Designing a minibinder against an archaeal YprB protein

The binder covers a patch of the target made of two helices and the strand beside them. This surface mixes arginines and glutamates with exposed aromatic and aliphatic side chains. The target is the YprB ribonuclease H-like domain-containing protein of a Hadesarchaea archaeon, and the binder is a helical protein of 94 residues.

Target sequence: MMKTLYLDIETTSRKADEGMIIAIGVLTGDEPEVVFAETLEEEKRILLWLKDKLKDCELIITWYGSGFDIPFLITRGIVHGLDMSQLEEIPMLDLCEWCKAKLLLSSNSLQAVAKFLGVWEAGNFSGADVGTLFKMSSKGNFEARRQIVQHCREDLLALKRVHGKLEQIFGGFLRKNSNKE

Starting binder sequence: MSEVIEEFLAYIEEKYDDDDEVSFFEAEDVAYRFFNEKIKKSGGGLSEEILEDMEEVGKAFDKAKKILKKDLDIEEYEKISAKEFIEIFRKAAA

This is the structural model for those sequences.
């Protein structure tokens, strides 16, 4: 069985030199694992955590990870003196890019595509701004931290459901396009 | 040791056998899931009791991380046995 890892991150900025990663989530089975960072020292430690999770990984699946998650992770690795280049060595299926190229939908957000495919599930995340939640978590607000983690968890579950539905519909066509140079 | 700490550790014991490996980062994630279930069972609202319980568990994690680093020289991403986690967490919460 191919060791597949769904990956998602939460950040304080859209630009890796202006913010930091505050959550890294992975999903390899049925239950997401999400780790949180409040400080730069903790950011380095969750990057090291991720490096360990990737050791046996054969395929990374993301929502727009080619344009966001992967470059963000690599750049924060540079800040901490960590070599995150393994992220470029593992094959990746960017389902956002795939859906943009193949489905031509009006919206390429994960939620919109999940709803179109009939696999969207309403979750427990409040929809609050992640930057605002992070400021609250930095003041010891455990609930704000839980909300950030829940957002990442729900995105990973939705990503897996979208992937599963696309595999059901397209199967080998999906895998062939993801693995071509 | 408070009731919520004992409830959380029982939740950990349901998820892991003694020899299963877990990092402190992963145990924190389990704590968030533990509270997700408490909120659901209470009808979805954030009562003052739940918020107080969260603060108590959060403080125990802060203390446990200090024990982990200062006394044991173990980082939050490193795997330890679930039994070791429980022992450290009980000590921190005492």
């Amino acid at each position: 069985m191919m060791k597949t890892l769904y990956l998602d991150i939460e950040t304080t900025s859209r630009k890796a030199d202006e913010g930091m990663i505050i959550a890294i989530g992975v999903l390899t089975g049925d239950e997401p694992e999400v780790v949180f960072a409040e400080t730069l020292e903790e950011e380095k430690r969750i990057l090291l955590w991720l490096k360990d999770k990737l050791k046996d990984c054969e395929l990374i699946i993301t929502w727009y990870g080619s344009g966001f998650d992967i470059p963000f992770l690599i750049t924060r690795g540079i800040v901490h003196g960590l070599d995150m280049s393994q992220l470029e060595e593992i094959p990746m299926l960017d389902l956002c890019e795939w859906c943009k190229a193949k489905l031509l939908l009006s919206s390429n957000s994960l939620q919109a595509v999940a709803k179109f495919l009939g696999v969207w599930e309403a979750g427990n995340f409040s929809g609050a701004d992640v930057g605002t939640l992070f400021k609250m978590s930095s003041k010891g607000n455990f609930e704000a931290r839980r909300q950030i983690v829940q957002h990442c968890r729900e995105d990973l579950l939705a990503l897996k459901r979208v992937h599963g539905k696309l595999e059901q519909i397209f199967g080998g066509f999906l895998r062939k396009n993801s693995n071509k140079e | 040791m408070s009731e919520v700490i004992e409830e959380f550790l029982a939740y950990i014991e349901e998820k892991y056998d003694d020899d299963d490996e877990v990092s402190f980062f992963e145990a924190e994630d389990v704590a968030y899931r533990f509270f997700n279930e408490k909120i659901k069972k209470s009808g979805g609202g954030l009562s003052e009791e739940i918020l107080e319980d969260m603060e108590e568990v959060g403080k125990a994690f802060d203390k446990a991380k200090k024990i982990l680093k200062k006394d044991l020289d173990i980082e939050e991403y490193e795997k330890i046995s679930a039994k070791e986690f429980i022992e450290i967490f009980r000590k921190a919460a005492a």

All structures and binding effects here are computed, and only experiments could confirm them. Each design makes one mutation in the incumbent, the best binder so far, and is compared with it.

1. What does Asp29Thr, in the binder's second helix, do to binding? Prediction: affinity falls sharply. Asp29 lies against the target's strand at Glu33 and Val34 and forms a salt bridge with its Arg153. With threonine, the binder cannot be placed reliably on the target. A neutral side chain cannot supply the charge that pairs with the arginine, which is a likely cause. The starting binder remains the incumbent.

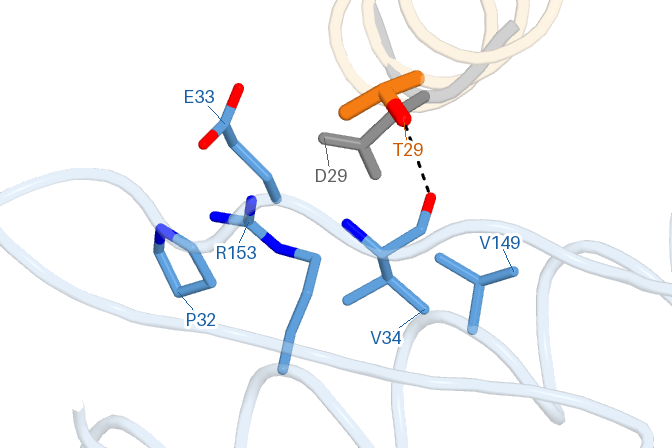
Asp29Thr near the target's Glu33, Val34 and Arg153, with the old side chain gray, the new one orange and target residues blue. In every panel, a dashed line is a polar contact in that particular model; the text follows the consensus of the predictions, so the two can differ.

2. How does Tyr77Phe fare, in the loop after the binder's third helix? Prediction: the design ranks lower and is dropped. Tyr77 rests against the target's Arg45, Leu48 and Trp49, whereas phenylalanine only grazes Arg45. The binder's Phe25 also loses the target's Trp49, and its Glu26 loses a salt bridge to the target's Lys53. Removing the hydroxyl seems to unsettle this edge of the interface.

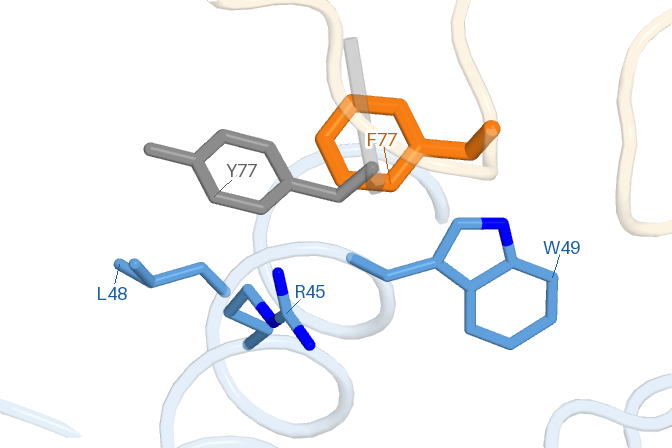
Tyr77Phe beside the target's Arg45, Leu48 and Trp49.

3. What follows from Ile39Val in the second helix? Prediction: affinity is essentially unchanged. Isoleucine only brushes the target's Glu143 and Arg146. Valine, one carbon smaller, still brushes Arg146, and the binder's Met54 now meets that arginine too. So peripheral a contact apparently tolerates trimming, but the incumbent stands.

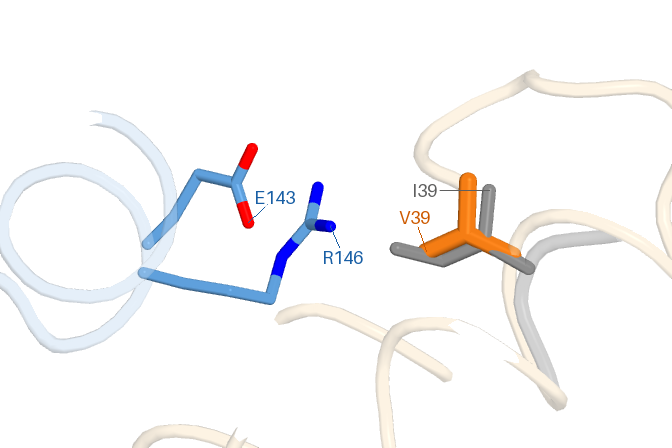
Ile39Val near the target's Glu143 and Arg146.

4. What is the effect of Leu46Asp, in the loop between the second and third helices? Prediction: affinity falls. Leucine leans on the target's Glu143, whose carbon stem offers some nonpolar surface. Aspartate gives up that contact and puts a negative charge close to another, so repulsion probably adds to the cost. Leu46 is retained.

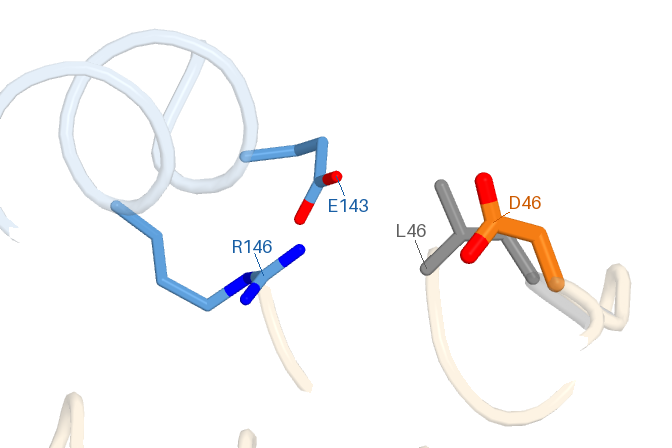
Leu46Asp with the target's Glu143 and Arg146.

5. Where does Asn36Thr, in the second helix, place the design? Prediction: it ranks far higher. Asparagine hydrogen-bonds to the target's Arg146 and Gln150, and threonine keeps the Arg146 bond in this model. Elsewhere, the binder's Asp29 gains a hydrogen bond to the backbone of the target's Val34, and its Lys69 is no longer close to the like-charged Arg45 of the target. A compact polar side chain may let the helix seat better. The Thr36 design becomes the incumbent.

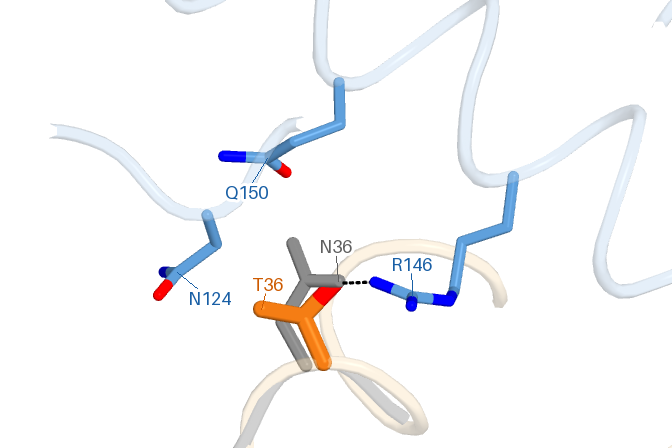
Asn36Thr among the target's Asn124, Arg146 and Gln150.

6. How does the new incumbent respond to Asp29Leu? Prediction: a steep fall in affinity. Aspartate here both bonds to the backbone of the target's Val34 and pairs with its Arg153. Leucine's hydrocarbon side chain can do neither, and no dependable bound arrangement emerges. As with threonine, the missing charge is a plausible reason, and Asp29 stays.

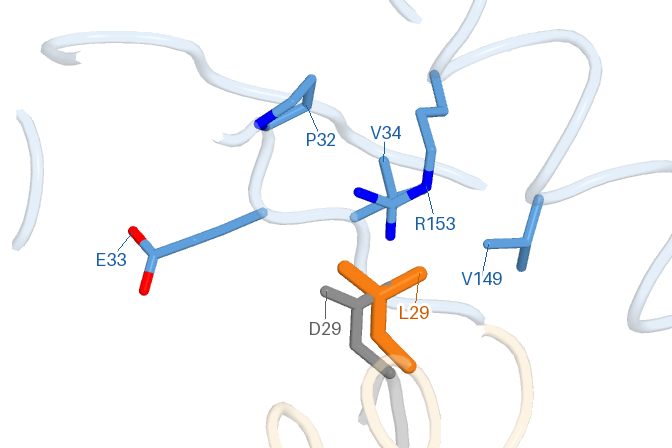
Asp29Leu laid onto the incumbent's pose, near the target's Glu33, Val34 and Arg153.

7. What happens with Ile39Phe? Prediction: the design ranks much lower and is discarded. Isoleucine makes only glancing contact with the target's Glu143 and Arg146, yet with phenylalanine the binder's position becomes uncertain. Since valine is tolerated, the likely problem is a large, rigid ring that does not fit this space.

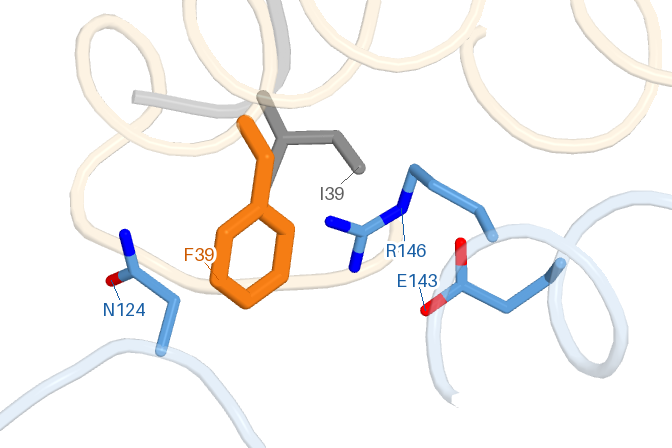
Ile39Phe near the target's Asn124, Glu143 and Arg146.

8. What does Met54Ile do in the third helix? Prediction: affinity drops markedly. Both side chains touch the target's Phe142 and Glu143, but the binder's Phe35 loses its hold on Phe142. New contacts from the binder's Leu51 to the target's Glu143, and from its Glu75 to the target's Arg45, do not compensate. Branched isoleucine may fit the cluster around Phe142 less well than flexible methionine, which is kept.

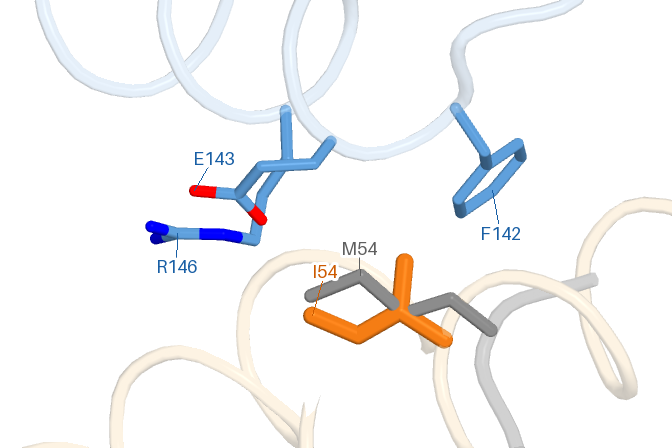
Met54Ile beside the target's Phe142, Glu143 and Arg146.

9. How does Phe25Tyr, early in the second helix, compare? Prediction: it ranks far below the incumbent, which stays. Phenylalanine sits against the target's Val35, Arg45, Ile46 and Trp49, and tyrosine keeps all but Trp49. The binder's Arg33 loses close contact with the target's Glu31, while its Lys69 nears the target's Arg45 again and its Glu75 pairs with that arginine. A hydroxyl may be hard to accommodate in this largely nonpolar spot.

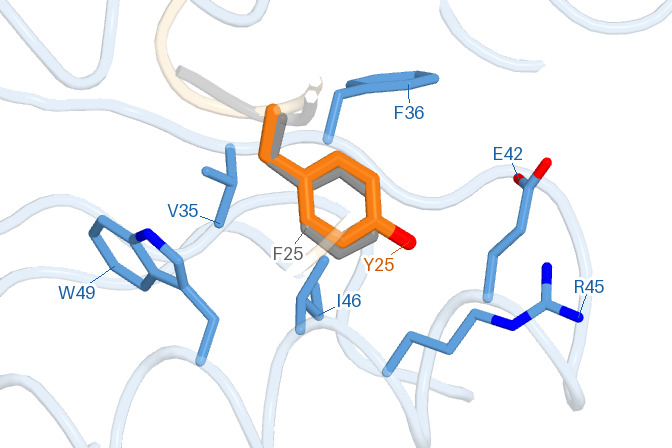
Phe25Tyr with the target's Val35, Arg45, Ile46 and Trp49.

10. What comes of Glu75Asn, in the loop after the third helix? Prediction: affinity falls a long way, and Glu75 is retained. Glutamate only skims the target's Arg45. Asparagine lies more closely against it, while the binder's Phe25 loses the target's Trp49. Removing a negative charge near an arginine could matter, but these contacts do not explain so large a fall.

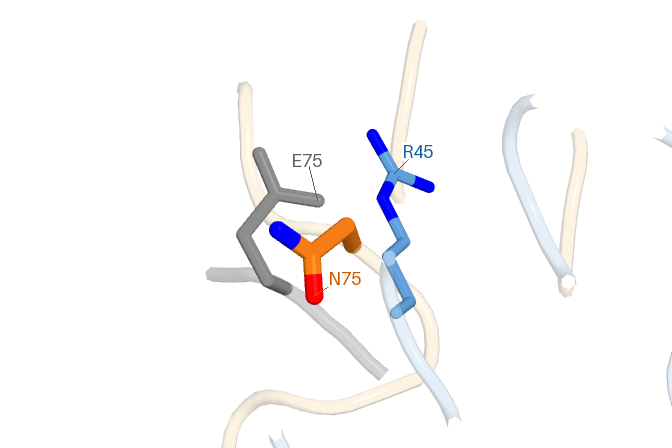
Glu75Asn next to the target's Arg45.

11. What does Thr36Gln change? Prediction: the design ranks much lower. Glutamine keeps the hydrogen bond to the target's Arg146 and also reaches its Asn124. The binder's Lys69 again approaches the target's Arg45, although its Glu75 gains a salt bridge there. Asparagine, threonine and glutamine all bond to Arg146, so threonine's advantage probably lies in its compact shape. Thr36 stays.

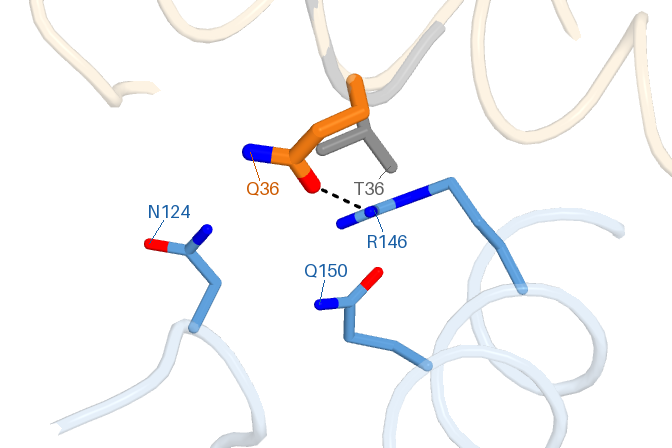
Thr36Gln among the target's Asn124, Arg146 and Gln150.

12. How does Tyr77Leu turn out? Prediction: affinity falls, leaving the incumbent in place. Leucine preserves tyrosine's contacts with the target's Leu48 and Trp49 but lets go of Arg45, which also loses its salt bridge to the binder's Glu76. The binder's Phe25 shifts from the target's Trp49 to its Glu42. Like phenylalanine, leucine has no polar group to offer Arg45, which may be their shared shortcoming.

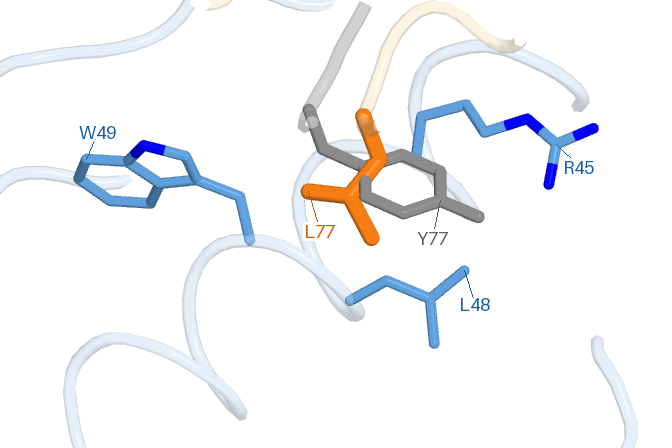
Tyr77Leu beside the target's Arg45, Leu48 and Trp49.

13. How does Tyr77Asp turn out? Prediction: affinity rises. Aspartate gives up the target's Leu48, stays against Arg45 and Trp49, and adds a salt bridge to Arg45. The binder's Glu75 moves against that arginine too, though near the target's like-charged Glu41. As with leucine, the binder's Glu76 loses its salt bridge and its Phe25 loses Trp49, so direct charge pairing at position 77 probably makes the difference. The new incumbent carries Thr36 and Asp77.

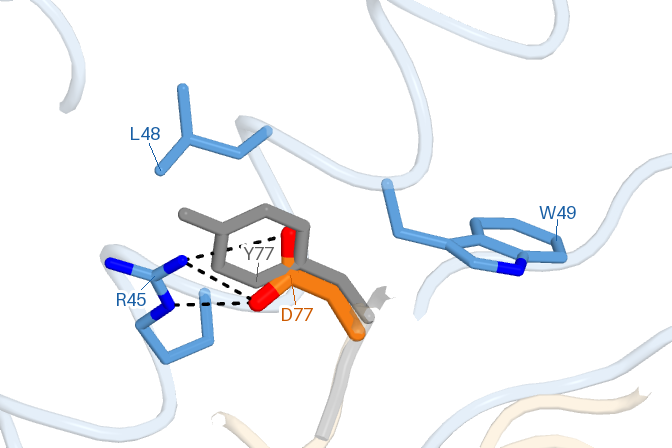
Tyr77Asp beside the target's Arg45, Leu48 and Trp49.

14. What is the result of Gly58Tyr in the third helix? Prediction: the design ranks far lower and is set aside. Glycine makes only faint contact with the target's Phe142, and the tyrosine variant has no well-defined place on the target. Having no side chain, glycine may leave room for Phe142 that a bulky ring would take away.

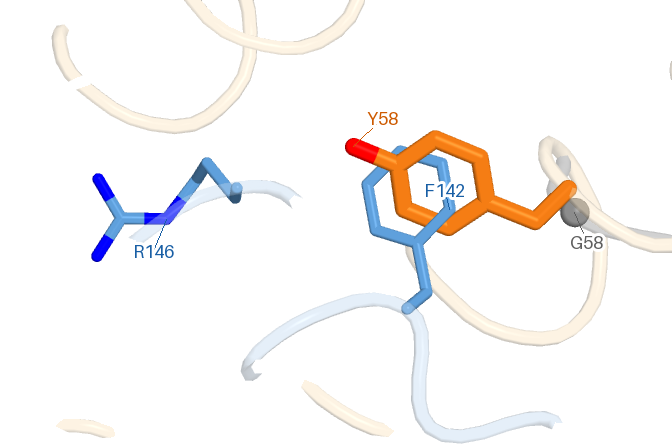
Gly58Tyr laid onto the incumbent's pose, near the target's Phe142 and Arg146.

15. What does the loop mutation Glu76Leu do? Prediction: the ranking is about level. Glutamate touches the target's Glu42 despite their like charges, and leucine keeps the contact without the repulsion. Salt bridges also appear from the binder's Lys65 to the target's Glu38 and from its Glu75 to the target's Arg45. The contacts do not explain why this brings no gain. Glu76 stays.

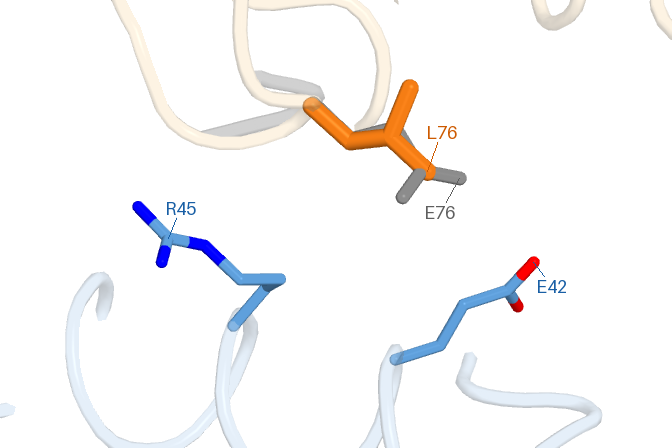
Glu76Leu with the target's Glu42 and Arg45.

16. Where does Asp29Asn leave the design? Prediction: affinity is greatly reduced. Asparagine has nearly the shape of aspartate and keeps both the contact with the target's Val34 and the hydrogen bond to its backbone. Only the salt bridge to the target's Arg153 disappears. This is the clearest sign that the charge itself matters, and Asp29 is kept.

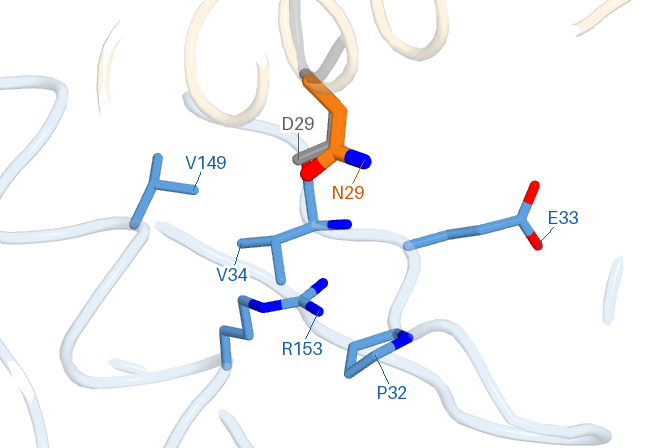
Asp29Asn near the target's Glu33, Val34 and Arg153.

17. What is the effect of Leu46Val? Prediction: no appreciable change in affinity, so the incumbent holds. Valine rests against the target's Glu143 just as leucine does. Taken with the aspartate result, this suggests that nonpolar character matters more here than exact size.

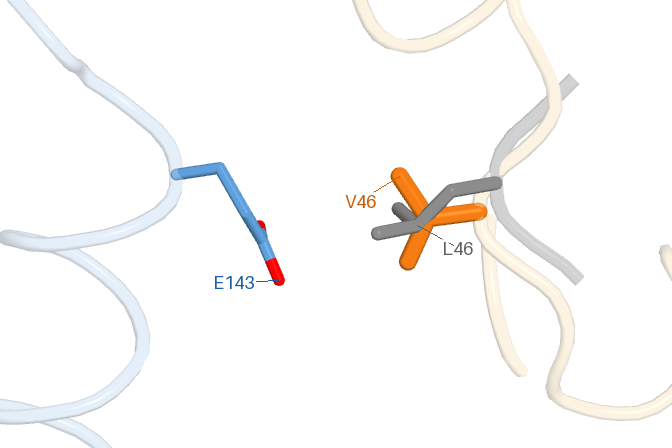
Leu46Val next to the target's Glu143.

18. How does Met54Ile behave now that the binder carries Asp77? Prediction: it again ranks far lower. Methionine lies against the target's Phe142 and Glu143, and this time isoleucine leaves the binding arrangement unresolved. The repeated loss supports the idea that the site suits an unbranched, adaptable side chain. Met54 remains.

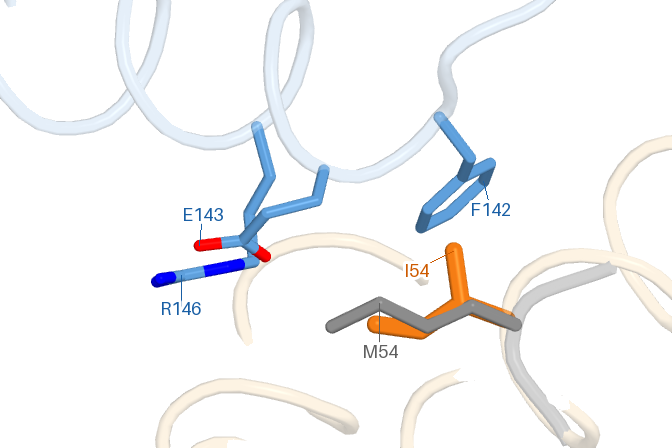
Met54Ile laid onto the incumbent's pose, near the target's Phe142, Glu143 and Arg146.

The best design overall is that of paragraph 13, carrying Asn36Thr and Tyr77Asp. It ranks far above the starting binder, and its interface is predicted with confidence.

Final binder sequence: MSEVIEEFLAYIEEKYDDDDEVSFFEAEDVAYRFFTEKIKKSGGGLSEEILEDMEEVGKAFDKAKKILKKDLDIEEDEKISAKEFIEIFRKAAA

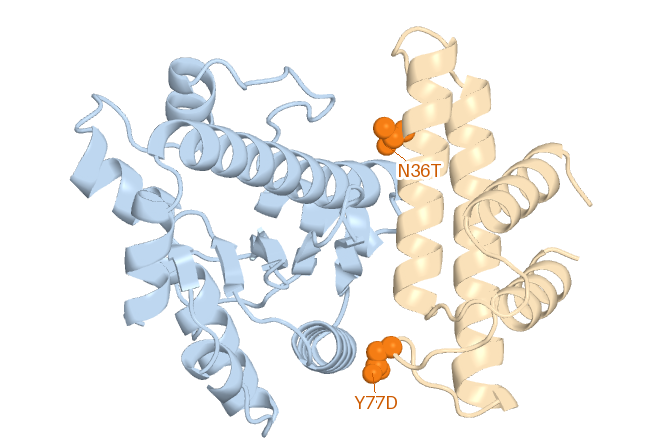
The final complex, with the target pale blue, the binder pale orange and the side chains that differ from the start as orange spheres.

What does this target want from a binder? The predictions favor well-placed partners for its arginines. The binder's Asp29 pairs with the target's Arg153 and bonds to the Val34 backbone, while its Asp77 pairs with the target's Arg45. Binder position 36 does best with compact, polar threonine, which in the final model hydrogen-bonds to the target's Arg146 and Gln150. Glutamate is also preferred to asparagine at binder position 75, near Arg45.

The predictions also favor closely fitted nonpolar contacts. The binder's Phe25 covers the target's Val35, Arg45 and Ile46, and its Met54 joins Tyr32 and Phe35 around the target's Phe142. Those two aromatics are never mutated, so their importance is inferred from the structure alone, as is that of the binder's Glu26, which bonds to the target's Trp49 and Lys53.

There is some latitude at binder positions 39 and 46, which accept valine, and 76, which accepts leucine. The predictions argue against a neutral residue at 29, a purely nonpolar one at 77, an acid at 46 and large rings at 39 or 58. They also disfavor the seemingly mild changes to tyrosine at 25, glutamine at 36 and isoleucine at 54.